# Reading a nanobody interface with VapC, mutant by mutant

The target is the bacterial ribonuclease VapC: MIAIDTNVLVRFLTQDDPDQARAATNLMNGLGESDPGFVCREVVVELVWVLERAYGFGRSDVARALEGLLSAAEIVVEAADDVGRTAFRYREGGFGFADLMIAAAARRQDAVPLVTFDRKAARIPGVELLTH

The starting nanobody, numbered sequentially rather than by an antibody scheme: QVQLQESGGGLVQPGGSLRLSCAASGFTFSDYPMYWVRQAPEKGLEWVSVINSDGSETYYKDSVKGRFTVSRDNAKNTLYLQMNSLKPEDAAQYYCARIDLGPGMGGGTLYRGQGTQVTVSS

Structure prediction before any mutation:
């Protein structure tokens, strides 16, 4: 019923700011199956980036946090199937989470190939390098 | 159980240097990113720096970037913070910390020691 922004999830998952973490925890504890929190795809991508780049967490820890949110009855994740498959592939390594989600969005729309200048991202199925 | 012991704080003049240490025990130190956080009087806890588990990547709050250097020695289970060009606004209780990222709805946990005081007086 409500939407949850990236920074609320970060405070909740890390507990690194006592006042904001307490507020985030109170919000999360008030959610339920009949009145869930919504997490959009943009928040998922930003959350992964923040946990990796601002907090130094490895892929295994970040993927576990996402998988926990996906399994919670109190949370509705937009495009949850794509997010779940992406979390699995991301944990394996080799590709960035954002690149995998962009490729998943392209597949969902039947907008293939996804075209990029990024040589590493072009190795994702359905993604092609734009040459010149 | 997670145990963290900070040391190396003290009184220094503006522009001076201090090196903080944190001895870790009760967990496999090399498996975790480690953090320096600080708390000034009447202020909230503020993150300062983070170093990933193998020490290959470091991140800093903008206000300390270029002056502070975080490092770790995984063989000695020790985290360090080299603080140069200290300013009055750096005065705080400094803590080393481990953050356990929450697995979904469980939330996270921050472990810290008792801290070491850094005082910068003119």

All structures and binding effects here are computational predictions, not measurements.

## 1. M105I

In the binder's CDR3 loop, M105 rests against target residues M28, A72, E74 and I75. The predicted grip of the M105I mutant loosens, so the starting design remains the parent sequence. The mutant cannot be placed reliably, though isoleucine's branch near the backbone may fit less well than flexible methionine.

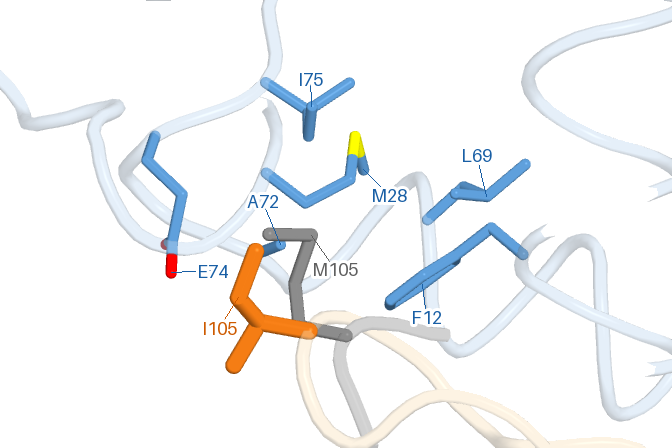
M105I near target M28, A72, E74 and I75, with the old side chain gray, the new one orange and target residues blue. Throughout, dashed lines are the polar contacts of just the one model drawn; some don't hold up in repeat predictions, and the text doesn't count them.

## 2. G107P and L110F

Further along CDR3, G107 grazes target F12 and L13, while L110 meets target D16. The binder ends up with far better predicted binding, and this mutant becomes the parent sequence.

P107 lies against target F12 and Q15, and F110 covers both Q15 and D16. Proline may stiffen the loop while both rings add contact surface, but their contributions cannot be separated.

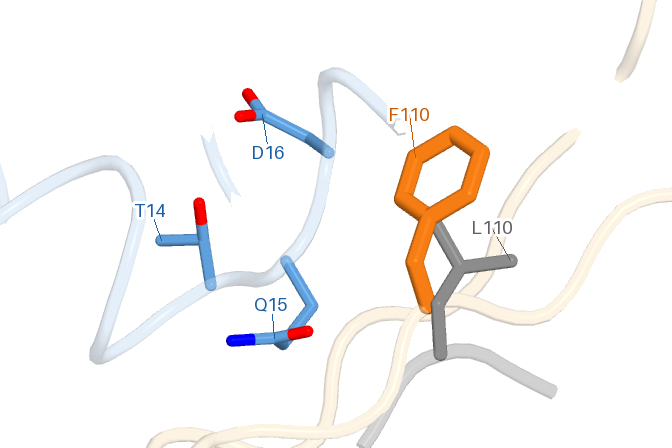
L110F beside target T14, Q15 and D16.

## 3. V50T, G102P and M105F

V50 in CDR2 touches target Y55, G102 in CDR3 shares a backbone hydrogen bond with target L13, and M105 occupies its original patch. With these mutations, the binder is expected to bind more tightly, and all three carry forward.

T50 keeps the Y55 contact and adds a hydrogen bond to the backbone of target A54, something valine's side chain cannot do. P102 trades its hydrogen bond for packing against L13. F105 loses target E74 but gains F12, G68 and L69, suggesting that a ring fills this mostly hydrophobic patch better.

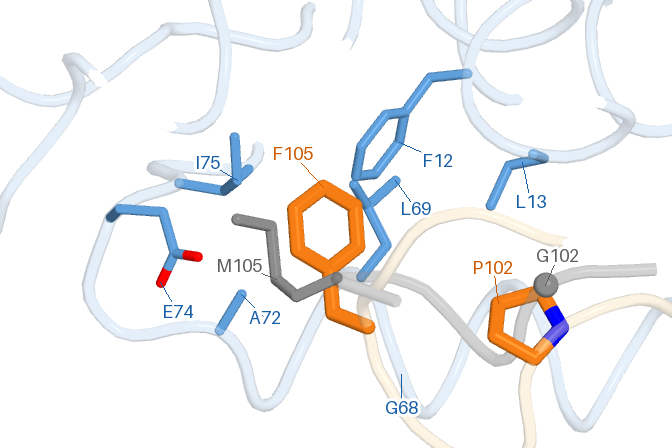
M105F and G102P with target F12, L13, L69, A72 and I75.

## 4. F105L and G108T

Consider changing F105, in that hydrophobic patch, together with G108, whose backbone hydrogen bonds to target F12 and L13. Relative to the parent sequence, predicted affinity is sharply lowered.

L105 keeps the ring's partners, but T108 loses the F12 bond and meets target F57. The binder shifts, pulling its P33 off target G56 and F57. Position 108 may lack room for a side chain, although the smaller leucine could also matter.

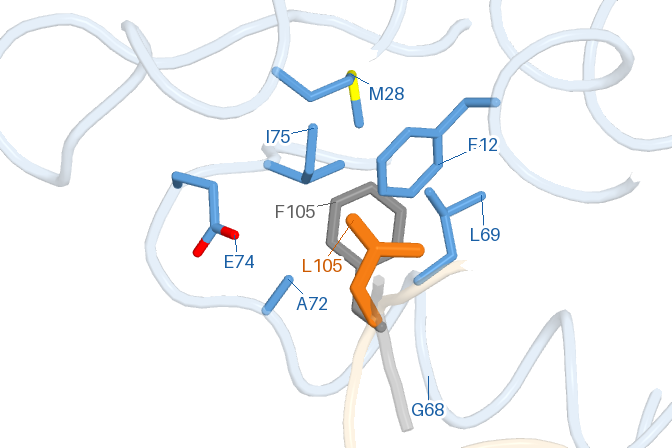
F105L among target F12, M28, L69, A72 and I75.

## 5. I99L

Near the start of CDR3, I99 sits against target T14, Y55 and F57. The modelled grip of the I99L mutant loosens greatly.

Leucine reaches the same residues, yet binder L101 loses target D61, P102 loses target L13, and G108 loses its bond to target F12. Isoleucine's particular shape probably helps position the rest of the loop.

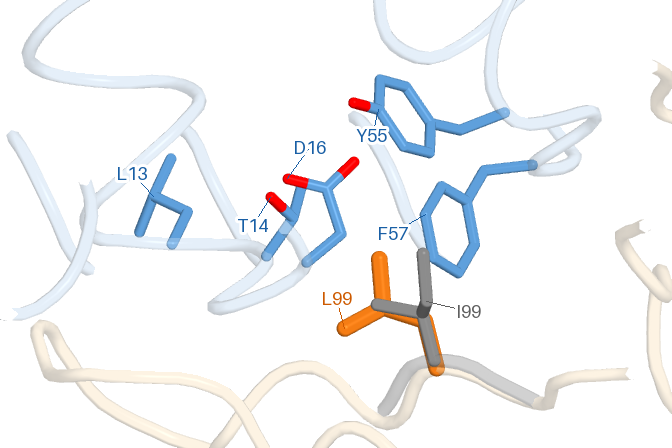
I99L beside target T14, Y55 and F57.

## 6. L101F and P107V

Binder L101 nestles among target L13, L51, F57 and D61, while P107 touches target F12 and Q15. The binder ends up binding far worse in the prediction. No dependable arrangement emerges, so crowding by the larger ring and loss of proline's rigidity are only possibilities.

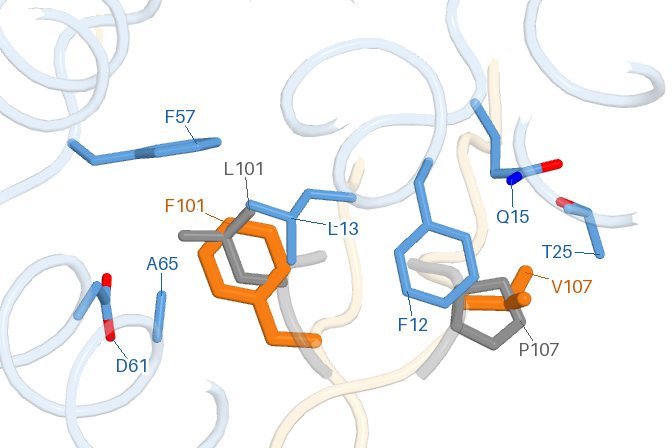
L101F and P107V with target F12, L13, Q15, F57 and D61.

## 7. P103T

P103 in CDR3 only brushes R64 on a target helix. With P103T, the binder is expected to bind more tightly, and the mutation joins the parent sequence.

Threonine makes fuller contact with R64, though binder F105 loses target G68. Removing proline's constraint may let this part of the loop settle against the helix.

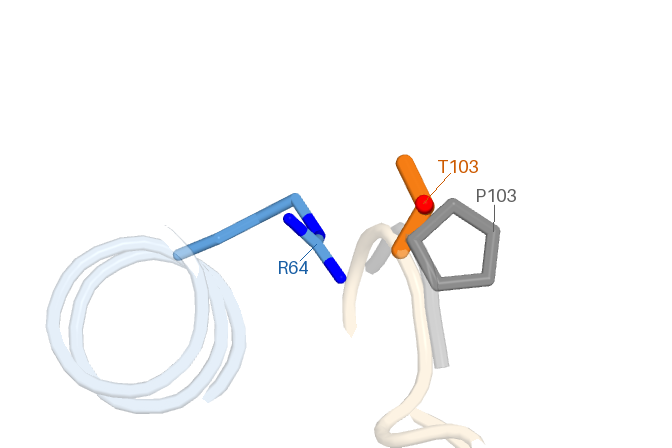
P103T next to target R64.

## 8. Y59F

Consider removing the hydroxyl from Y59, a CDR2 residue that leans on target R53. Computed affinity is essentially unchanged, and the parent sequence keeps tyrosine. Phenylalanine makes the same contact, suggesting that the hydroxyl adds little.

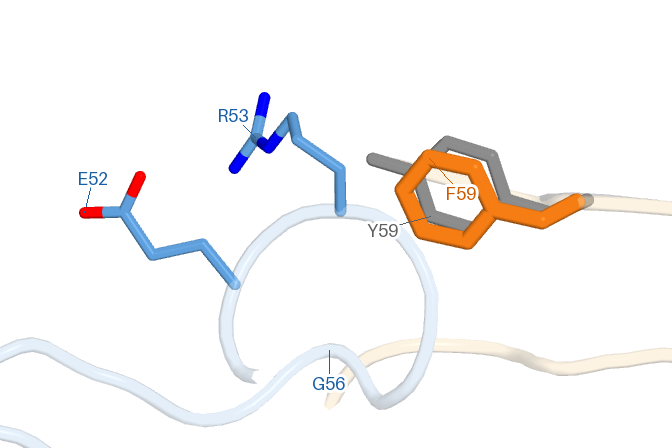
Y59F near target E52, R53 and G56.

## 9. I99D

Aspartate replaces the binder isoleucine that touches target T14, Y55 and F57. This mutant's predicted grip is much looser.

D99 loses Y55 and brings a negative charge close to target D16. Repulsion probably compounds the loss of a well-fitted hydrophobic side chain.

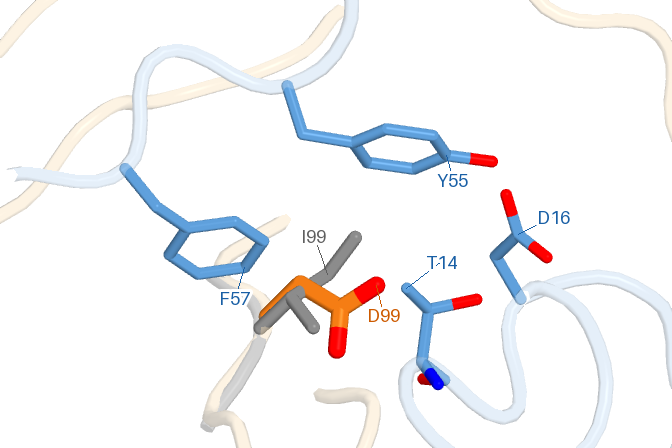
I99D with target T14, D16, Y55 and F57.

## 10. F105V and T109K

Binder F105 now contacts target F12, M28, L69, A72, E74 and I75, whereas T109 skims target T14 and Q15. Predicted binding ends up far worse.

V105 retains only A72 and E74, K109 makes little contact, and binder T50 and Y59 lose their packing. Valine looks too short to span the patch, though the lysine may share the blame.

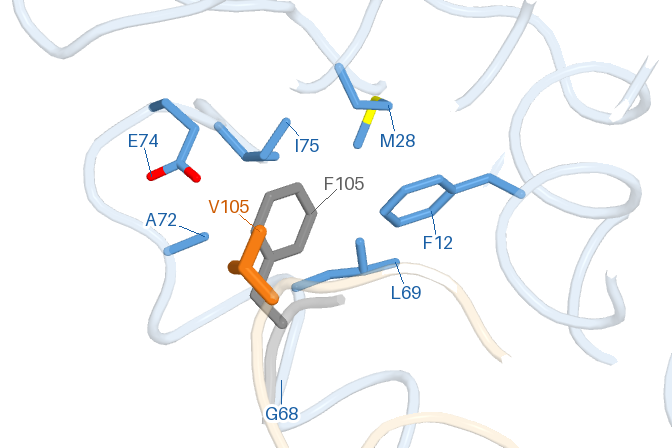
F105V among target F12, M28, L69, A72, E74 and I75.

## 11. I99L and P107L

Leucines replace I99, against target T14, Y55 and F57, and P107, against target F12 and Q15. With both, the binder is expected to bind much less tightly. Its placement is uncertain, and since I99L is already costly alone, this says little about P107L.

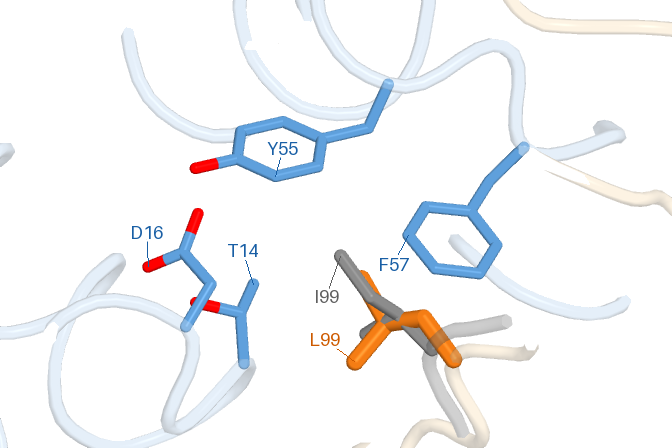
I99L near target T14, D16, Y55 and F57.

## 12. L101P, P102Y and F110I

Consider replacing L101 and P102, which both touch target L13, along with F110, which covers target Q15 and D16. Relative to the parent sequence, computed affinity falls steeply. There are no trustworthy contacts to explain this, but proline at 101 could both distort the loop and remove leucine's reach.

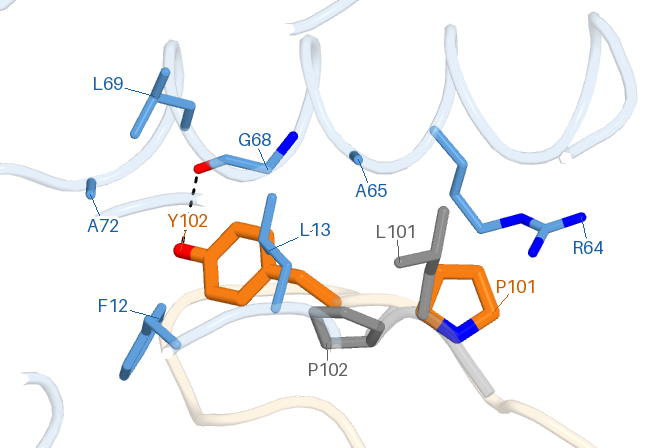
L101P and P102Y with target F12, L13, R64 and A65.

## 13. S53K, P102G and T103F

S53 in CDR2 has no lasting target contact, while P102 touches target L13 and T103 meets target R64. The modelled grip of this mutant loosens.

K53 finds no steady partner, G102 regains the backbone bond to L13, and F103 still meets R64. Binder F105, however, loses target F12 and L69, so the altered loop may seat that ring less well.

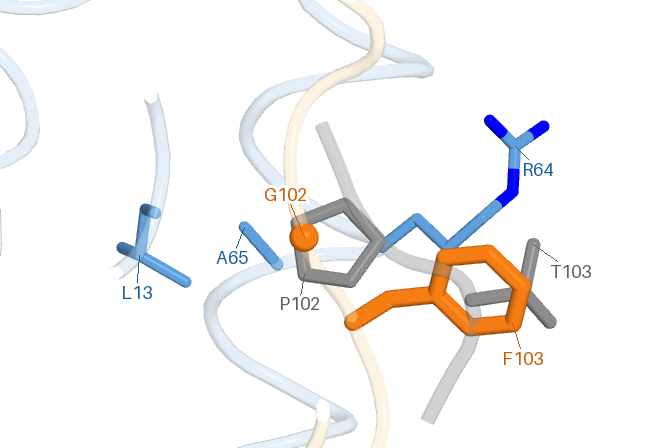
P102G and T103F beside target L13, R64 and A65.

## 14. P33L and F110H

P33 in CDR1 lies against target G56 and F57, and F110 against target Q15 and D16. The binder ends up with much weaker predicted binding.

Both new residues keep those partners, but binder T50 and Y59 lose their contacts with target R53, A54 and Y55. The bulkier leucine might push CDR2 away, although the more polar histidine could also contribute.

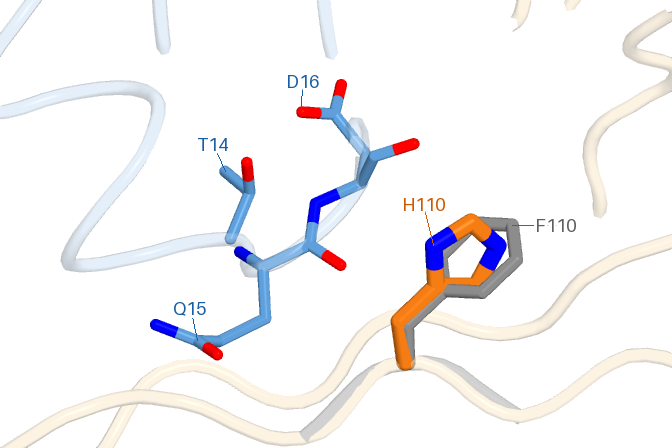
F110H beside target T14, Q15 and D16.

## 15. I99P, L101I and P102Q

Together, binder I99, L101 and P102 cover target L13, T14, L51, Y55, F57 and D61. With all three replaced, the binder is expected to bind far less tightly. The complex is too uncertain to show why, though the result fits the sensitivity seen at position 99.

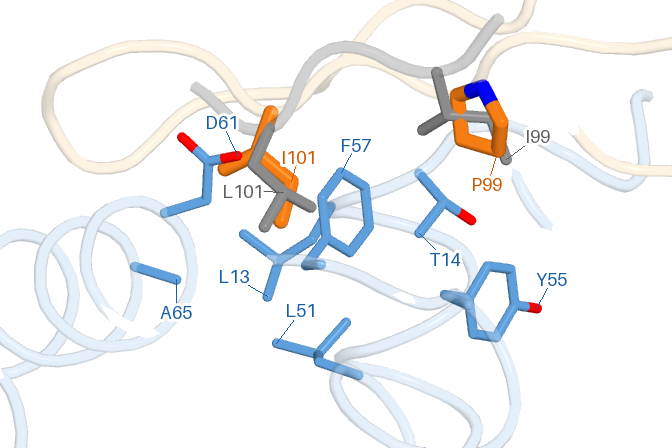
L101I and I99P among target L13, T14, L51, Y55 and F57.

## 16. L101P and P107S

Consider introducing proline at binder L101, beside target L13 and F57, and removing it at P107, beside target F12 and Q15. Predicted affinity drops far below that of the parent sequence. No clear binding geometry emerges, but lost hydrophobic contact and a reshaped loop are plausible causes.

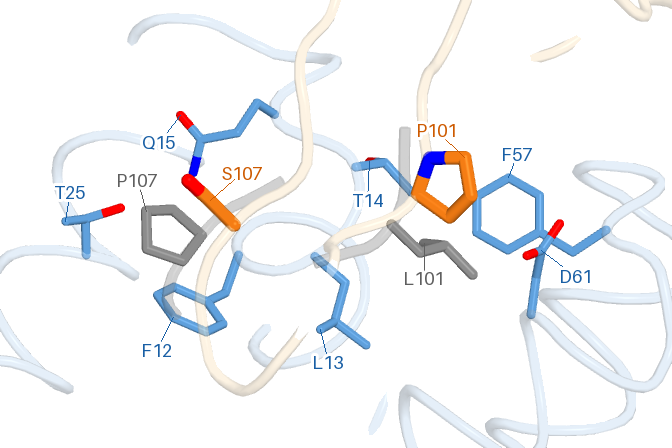
L101P and P107S with target F12, L13, Q15 and F57.

## What VapC wants from a binder

The best design is mutant 7, which carries V50T, G102P, P103T, M105F, G107P and L110F and is predicted to bind far better than the start.

Its sequence: QVQLQESGGGLVQPGGSLRLSCAASGFTFSDYPMYWVRQAPEKGLEWVSTINSDGSETYYKDSVKGRFTVSRDNAKNTLYLQMNSLKPEDAAQYYCARIDLPTGFGPGTFYRGQGTQVTVSS

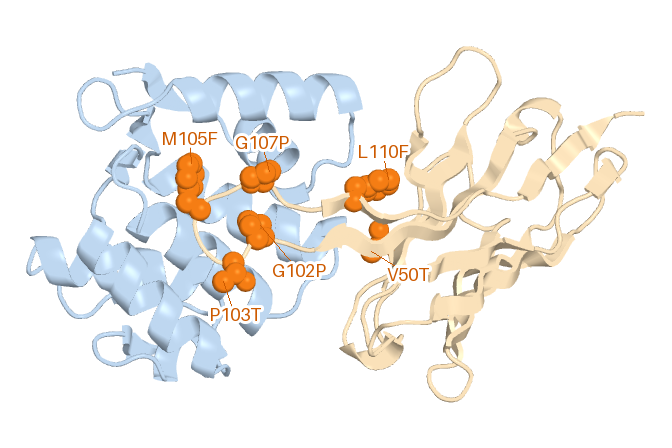
The whole final complex, with the target pale blue, the binder pale orange and side chains that differ from the start as orange spheres.

The predictions favor a closely fitted, largely hydrophobic CDR3. It places I99 against target T14, Y55 and F57, L101 among target L13, L51 and F57, and a large ring at 105 across target F12, M28, L69 and I75. Threonine is preferred to proline at 103, beside target R64. Binder P102, P107 and F110 follow the target stretch from F12 to D16, while G108 supplies backbone hydrogen bonds. Single mutations support the choices at 99 and 103, and the others rest mainly on combinations.

Outside CDR3, the favored design holds the target stretch from R53 to F57 with a compact P33, hydrogen bonds from Y35 and T50, and a ring at 59, where tyrosine and phenylalanine serve about equally.

The predictions argue against leucine or negative charge at 99 and smaller aliphatic residues at 105. More tentatively, they discourage replacing L101 or P107 and enlarging P33 or G108.